# A nanobody against the sulfur carrier ThiS

An arginine on a loop near the N-terminus of ThiS marked one edge of this binding site, which ran across a hydrophobic strand surface to the C-terminal tail. The target was thiamine biosynthesis protein ThiS from Pseudomonadota, and the binder was a nanobody (VHH). All structures and binding outcomes here were computed, not measured.

Target sequence: MANVVCAQRLGDVGPLEPATYRGETVRDVLDAAAVDYPRLKNYVLDDQGRVRKHVAIFVGGSMQPRETVLDTVLGDADDLYIMQALSGG

Starting nanobody: QVQLQESGGGLVQPGGSLRLSCAASGSSVSDYDPGWYRQAPGKQRELVAAIFTNGIALYADSVKGRFTISRDNAKNTVYLQMNSLKPEDTAVYYCTAETPYDDDPYWGQGTQVTVSS

Computed backbone of the complex, before any changes:
């Protein structure tokens, strides 16, 4: 079981308060959360199922590489945090 | 409108510490998700740390365990405590505010941190 929390800016996309979902990986947990939050997967993933450049995903408080995060195995104590990543400048 | 002003940057030796401050006006710090980004010369701006409104602090992997983001609601100020500084931490540091009702985040002007012998 993992908690999913989105940044306040993403309030129309995903949960603003911790919401618990079952899953072994980040991908599984996102799939479960997307049942409740139908905009979530389109925000996080591109048409190829890859995490979009402007999305940051944190597991256990540490940002994960976009290229591998979906396959990251989650422990029961892990939390999944999603926010916009602002790059460039 | 949220207005942000950073301070606390400077020159420090490797292994040293600095605390950055970001004073906010125009909105309470409890009403937005504060963050810190940094930009080194010739590189893209990168996320360093953020706090969600629920109080959970999140960090880039390269700074986790060394940096601590915090906020003081009474002073309307966000802090970045930077310990065990390395030359690769040299950058301009920007504080940000992300709100649910504005399309673009607010940015401070930046404060220079230089870690060098």
């Amino acid at each position: 079981m993992a908690n999913v929390v989105c940044a306040q800016r993403l309030g129309d996309v995903g949960p603003l308060e911790p919401a618990t979902y079952r899953g072994e990986t980040v991908r599984d947990v996102l799939d479960a959360a997307a049942v409740d939050y139908p905009r979530l997967k389109n925000y996080v993933l591109d048409d190829q199922g890859r995490v979009r450049k402007h999305v940051a995903i944190f597991v256990g408080g540490s940002m994960q590489p976009r290229e591998t995060v979906l396959d990251t195995v989650l422990g029961d104590a892990d939390d999944l945090y999603i926010m916009q990543a602002l790059s460039g400048g | 409108q949220v207005q942000l002003q950073e301070s606390g940057g400077g020159l420090v030796q490797p292994g040293g510490s600095l605390r950055l401050s970001c004073a906010a006006s125009g909105s309470s710090v409890s009403d937005y998700d504060p963050g810190w980004y940094r930009q080194a010369p010739g590189k893209q701006r990168e996320l360093v740390a953020a706090i969600f409104t629920n109080g959970i602090a999140l960090y880039a992997d390269s700074v986790k365990g060394r940096f601590t983001i915090s906020r003081d609601n009474a002073k309307n100020t966000v802090y970045l405590q930077m310990n065990s500084l390395k030359p690769e931490d040299t950058a301009v540091y920007y504080c940000t505010a992300e709100t649910p009702y504005d399309d673009d985040p607010y940015w401070g002007q930046g404060t220079q941190v230089t870690v060098s012998s």

Numbering is sequential along each chain and follows no antibody scheme. Initially, the binder's CDR1 met target Gln8, and CDR3 met target Arg9 and Leu86. CDR2 and the framework covered target Phe58, Tyr81 and Met83, while other framework residues held the tail. Every substitution was in the binder, and each mutant was compared with the parent, the best design up to that point.

## The Gly61 turn and Gln8 loop of ThiS

In Y59T+P100N, the binder lost Tyr59, whose backbone hydrogen-bonded to those of target Gly61 and Met63, and Pro100, which grazed target Gln8 and Arg9. The prediction was a loss in affinity, and the parent stayed. The complex could not be modelled reliably, so any reason is tentative: threonine may have been too small beside the turn, or CDR3 too flexible without proline.

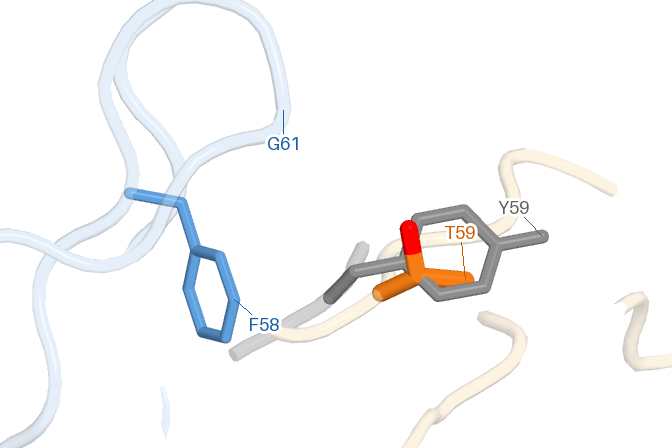
Y59T beside target Phe58 and Gly61, with the old side chain in gray, the new one in orange and target residues in blue. Here and below, any dashes link polar atoms that lie close in one sampled model; the description keeps to bonds found in a majority of the models.

D33E+I56V altered binder Asp33, which packed on target Gln8 and hydrogen-bonded to its backbone, and binder Ile56, which rested on target Tyr81. The pair appeared to favor binding in the model and became the parent. Glu33 kept the Gln8 contacts and also reached target Ala7, plausibly thanks to its extra methylene. Val56 stayed on Tyr81, which gained a hydrogen bond from binder Asn54. Either substitution could have contributed.

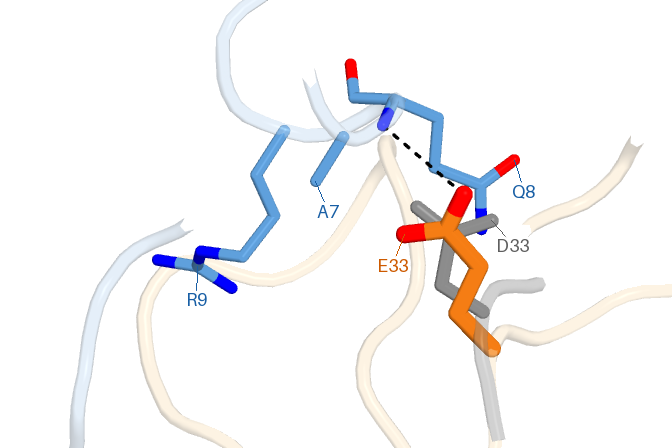
D33E with target Ala7, Gln8 and Arg9.

E33A+T53F replaced the binder's glutamate at target Ala7 and Gln8, along with Thr53, which also packed on Gln8. Introducing them was predicted to lower binding sharply, and neither was kept. Ala33 had no lasting contact, Phe53 lay against target Val5 and Leu16, and binder Leu47 left target Met63. The new hydrophobic packing apparently could not replace the hold on Gln8.

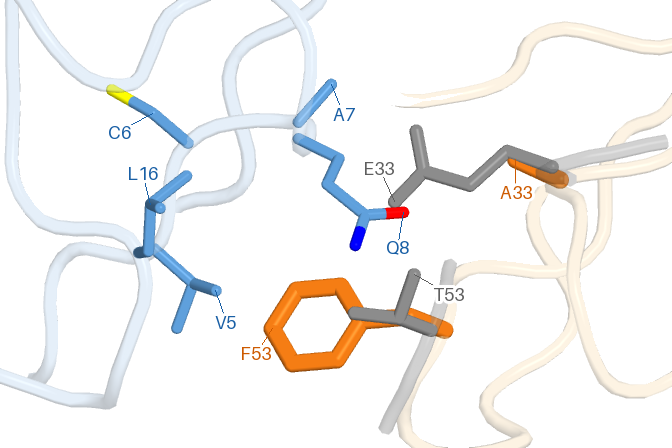
T53F and E33A with target Val5, Cys6, Ala7, Gln8 and Leu16.

T53S+Y59W changed the binder's threonine against target Gln8 and its tyrosine paired with the backbone of target Gly61 and Met63. This mutant was expected to grip more tightly and became the parent. Ser53 still touched Gln8. Trp59 kept the backbone bonds and added packing on target Gly61 and Ser62, while binder Lys64 lost its contacts with that turn. The broad indole may have covered the turn better than a flexible lysine, though serine's share was unresolved.

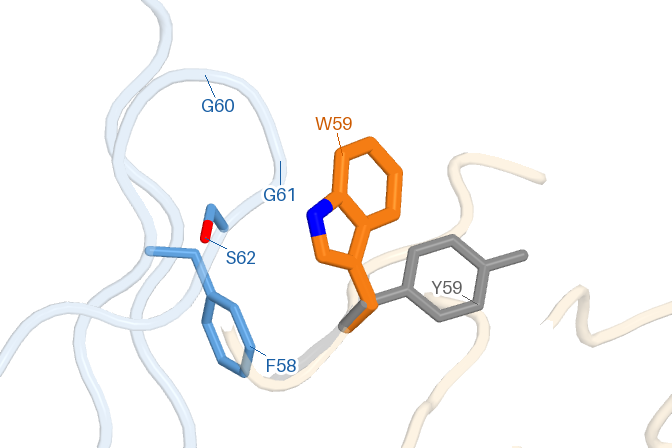
Y59W with target Phe58, Gly60, Gly61 and Ser62.

## The target's strand surface and Arg9 edge

F52L+T99S involved binder Phe52, which spanned target Val5, Cys6, Ala7, Tyr81, Ile82 and Met83, and binder Thr99, which skimmed target Arg9. Computed affinity improved, and both substitutions were carried forward. Leu52 packed only on Ala7 and Tyr81, Ser99 remained peripheral, and binder Asn54 lost its hydrogen bond to Tyr81. The contacts did not explain the gain.

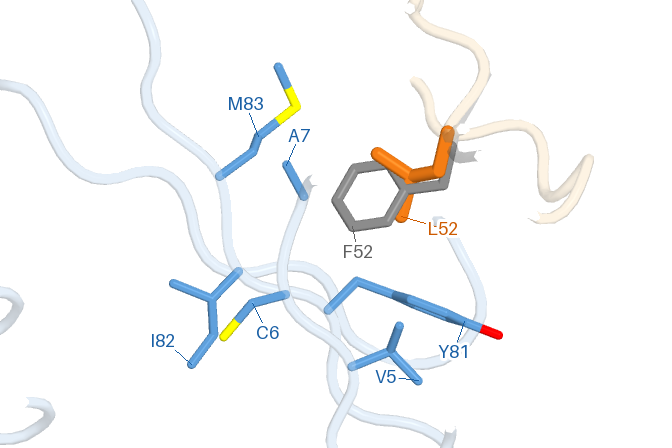
F52L with target Val5, Cys6, Ala7, Tyr81, Ile82 and Met83.

E33D+D102S shortened the binder's acid at target Ala7 and Gln8 and replaced Asp102, whose backbone hydrogen-bonded to target Arg9. Predicted affinity went down, so the parent was retained. Ser102 kept the backbone bond. Asp33 added a hydrogen bond to Gln8 but no longer reached Ala7, and binder Leu47 came off target Met63 and Met83. Lost packing, or less negative charge near Arg9, may have outweighed the added bond.

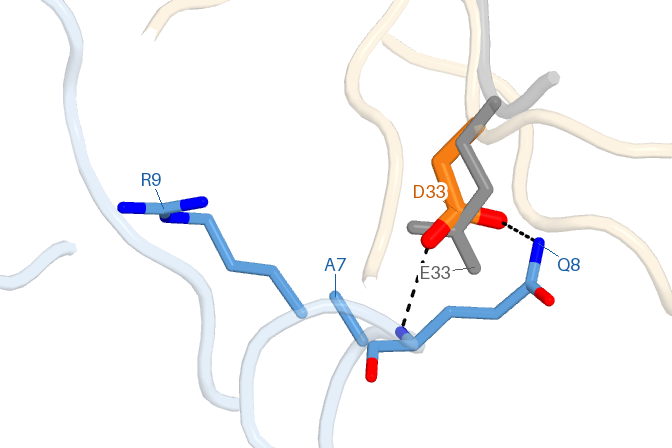
E33D with target Ala7, Gln8 and Arg9.

V56P+P105D exchanged binder Val56, on target Tyr81, and binder Pro105, on target Leu86. The model suggested no real difference in affinity, and the parent stood. Both packing contacts survived. Asp105 formed a salt bridge with target Arg9, which gained a bond to the backbone of binder Ser99 but lost those to Asp102 and Asp103. Binder Arg45 also released target Gly88, so gains and losses probably cancelled.

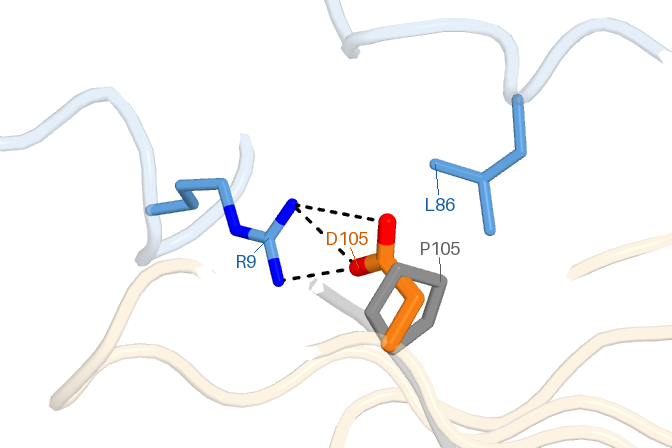
P105D with target Arg9 and Leu86.

L58P+D103S substituted binder Leu58, which nestled among target Phe58, Gly61 and Tyr81, and binder Asp103, bonded through its backbone to target Arg9. Together they appeared to strongly disfavor binding in the model and were dropped. Ser103 kept its bond, but Pro58 lost Gly61. Proline is short and lacks an amide hydrogen, so it may have both underfilled the site and distorted the binder's strand.

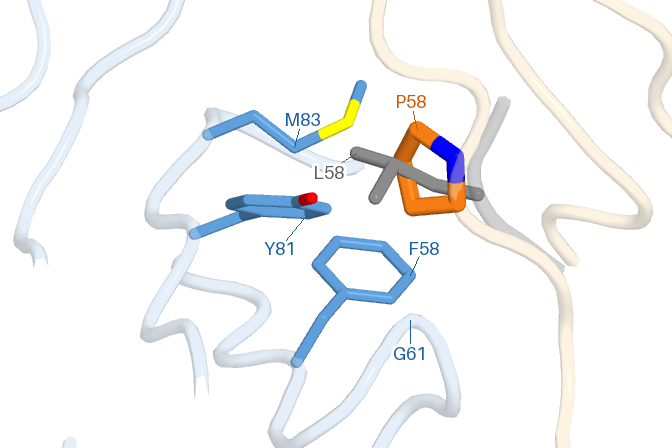
L58P with target Phe58, Gly61, Tyr81 and Met83.

L58I+E98L changed the same binder leucine, on target Phe58, Gly61 and Tyr81, and binder Glu98, by then only loosely touching target Arg9, Gln84 and Leu86. Introducing the pair was predicted to lower binding greatly, and the parent remained. No trustworthy arrangement emerged from which to read contacts. Isoleucine's branch near the backbone may have fitted poorly, or the acid near Arg9 may have been missed.

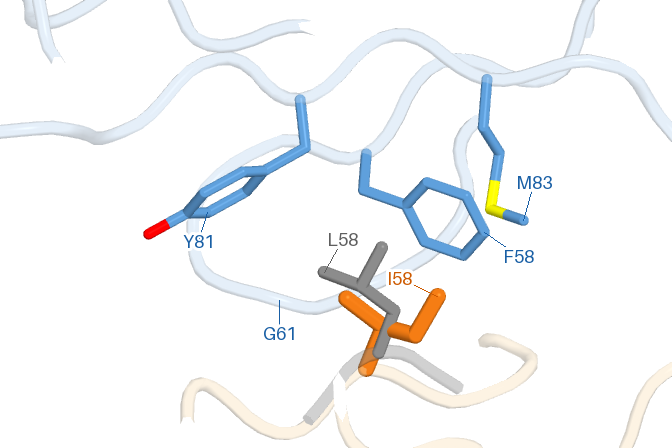
L58I with target Phe58, Gly61, Tyr81 and Met83.

## Around target Ala7 and Tyr81

E33W+V56L enlarged binder Glu33, at target Ala7 and Gln8, and binder Val56, at target Tyr81. The mutant was expected to grip far more loosely and was discarded. Its placement on ThiS was uncertain. A bulky indole could have crowded the loop while removing the carboxylate that accepted a hydrogen bond there, but an effect of Leu56 could not be excluded.

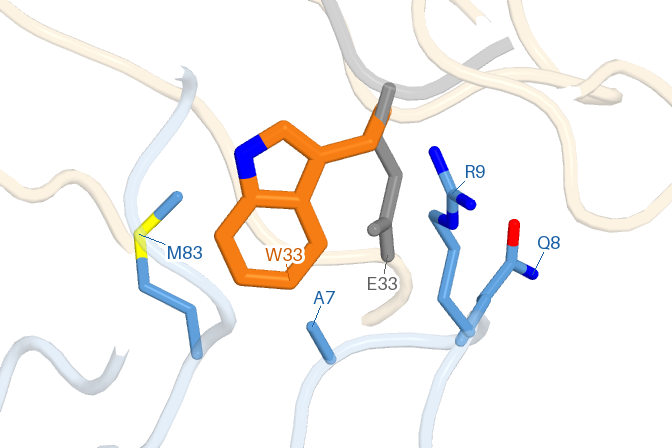
E33W with target Ala7, Gln8, Arg9 and Met83.

A57P+D103N altered binder Ala57, which brushed target Gly61, and binder Asp103, whose backbone held target Arg9. Computed affinity was essentially unchanged, and neither substitution was adopted. Pro57 stayed marginal and Asn103 preserved the bond. A contact made by the main chain probably had little need of the side chain's charge.

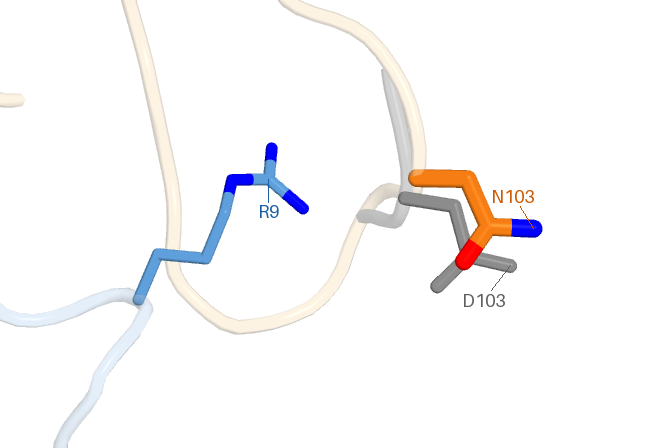
D103N with target Arg9.

## Where CDR2 met the target's turn

E33D+W59Y restored the starting residues in place of binder Glu33, on target Ala7 and Gln8, and binder Trp59, on target Gly61 and Ser62. Predicted affinity fell steeply, and the parent stayed. Asp33 again traded Ala7 packing for another bond to Gln8. Tyr59 kept only the backbone pairing, binder Lys64 returned to the turn, and binder Arg45 let go of target Gly88. Reduced packing at both sites was a likely cause.

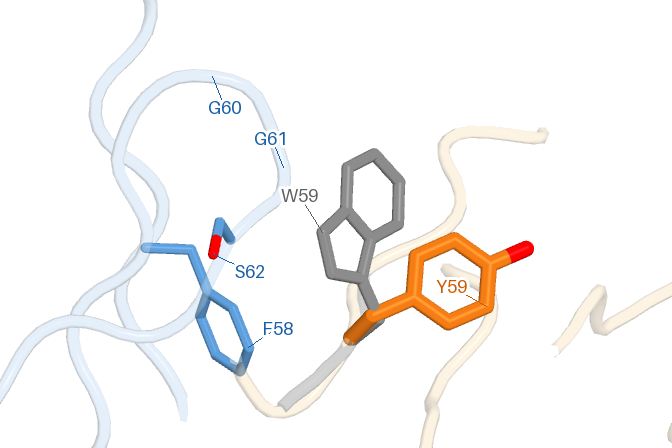
W59Y with target Phe58, Gly60, Gly61 and Ser62.

N54S+L58I replaced binder Asn54, at the fringe of target Val5, and binder Leu58, against target Phe58, Gly61 and Tyr81. The prediction was a large loss in affinity, so both were set aside. Ser54 remained peripheral, while Ile58 missed Gly61. Binder Tyr37 and Arg45 lost their hydrogen bonds to the target's tail, and binder Leu47 left target Met83. A changed shape at position 58 may have shifted the whole binder.

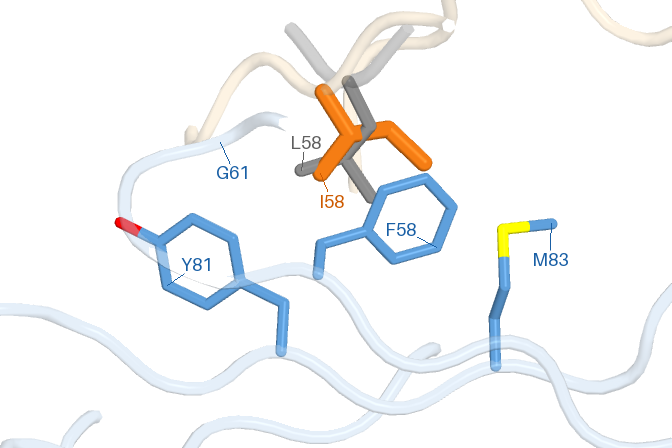
L58I with target Phe58, Gly61, Tyr81 and Met83.

L58F+P100E swapped the binder's leucine among target Phe58, Gly61 and Tyr81, and Pro100, which in this parent packed on target Gln8. The combination appeared highly unfavorable for modelled binding and was not kept. No dependable complex was obtained. The ring may have been too large for the leucine's space, although replacing proline could also have loosened CDR3.

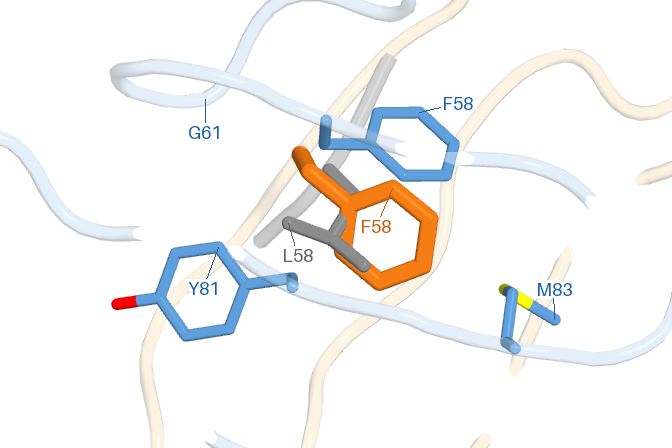
L58F with target Phe58, Gly61, Tyr81 and Met83.

W59Y+S99Q changed binder Trp59, lying over target Gly61 and Ser62, and binder Ser99, in faint contact with target Arg9. Introducing them was predicted to lower binding substantially, leaving the parent in place. Gln99 only grazed target Gln8 and Arg9. Tyr59 retained the backbone bonds without the packing, and renewed contacts from binder Lys64 apparently did not compensate.

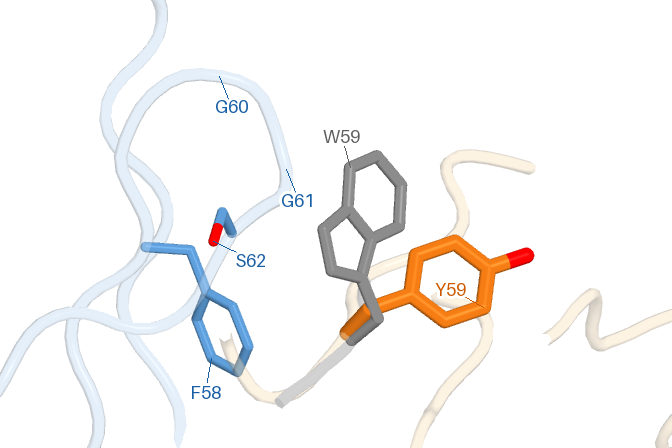
W59Y with target Phe58, Gly60, Gly61 and Ser62.

L58M+W59R replaced neighboring binder residues, the leucine on target Phe58, Gly61 and Tyr81 and the tryptophan on target Gly61 and Ser62. The expected grip was much looser, and the mutant was dropped. Met58 touched the same residues as leucine. Arg59 kept the backbone pairing and added a hydrogen bond to the Gly61 backbone, but lost the packing. These flexible side chains may have fitted less snugly than those they replaced.

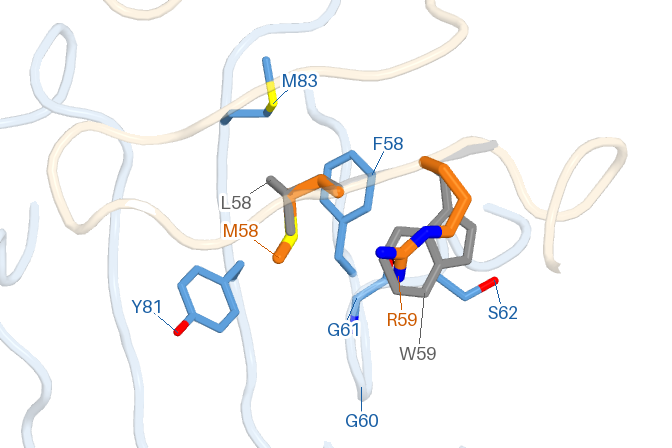
W59R and L58M with target Phe58, Gly60, Gly61, Ser62, Tyr81 and Met83.

W59Y+D104G exchanged the binder's indole over target Gly61 and Ser62, together with Asp104, on the outskirts of target Arg9. Computed affinity weakened, and the parent was kept. Tyr59 again lacked the packing as binder Lys64 moved back, and Gly104 stayed marginal. Binder Arg45 lost its bond to target Gly88, and binder Asp102 its bond to Arg9. A less covered turn and a more mobile CDR3 could both have contributed.

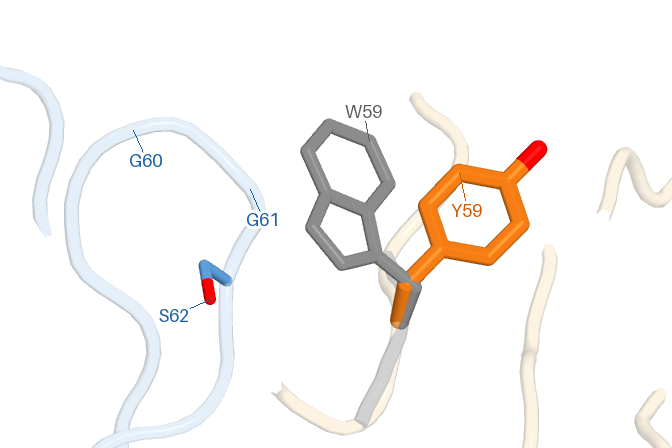
W59Y with target Gly60, Gly61 and Ser62.

## The whole interface

The best design carried D33E+F52L+T53S+I56V+Y59W+T99S. It was predicted to bind far better than the starting nanobody, with a confidently modelled interface.

Final nanobody: QVQLQESGGGLVQPGGSLRLSCAASGSSVSDYEPGWYRQAPGKQRELVAAILSNGVALWADSVKGRFTISRDNAKNTVYLQMNSLKPEDTAVYYCTAESPYDDDPYWGQGTQVTVSS

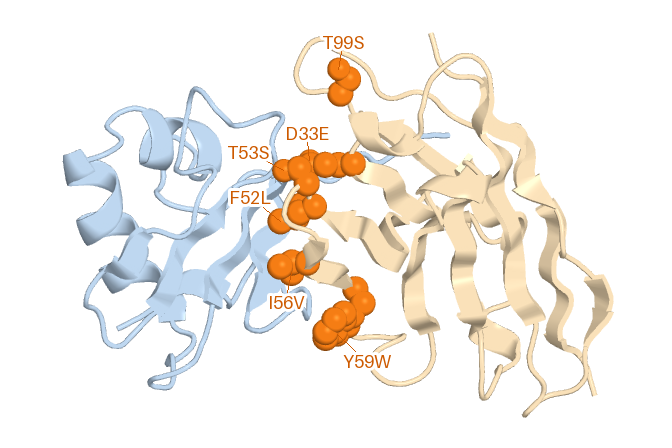
The final complex, with the target in pale blue, the binder in pale orange and side chains that differ from the start as orange spheres.

Substitutions always came in pairs, so preferences at single positions remain inferences. The predictions favored glutamate at binder position 33, long enough to pack on target Ala7 while bonding to the Gln8 backbone. They favored leucine at 58, fitted among target Phe58, Gly61 and Tyr81, and tryptophan at 59, adding cover over target Gly61 and Ser62 to the backbone pairing. Modest aliphatic side chains at binder positions 52 and 56 sufficed against target Tyr81.

Other contacts came from residues that were never varied: binder Leu47 and Ala50 on the hydrophobic surface around target Met83, Tyr37 and Trp107 on target Leu86, Arg45 at target Gly88, and Asp61 at target Ser62. CDR3 held target Arg9 through its backbone and tolerated some side-chain changes, though a mutant with a new salt bridge there showed no predicted gain.

The predictions argued against aspartate, alanine or tryptophan at binder position 33, against proline, isoleucine, phenylalanine or methionine at 58, and against tyrosine, threonine or arginine at 59. At the Gln8 loop and Gly61 turn, they favored keeping close packing over exchanging it for an extra hydrogen bond.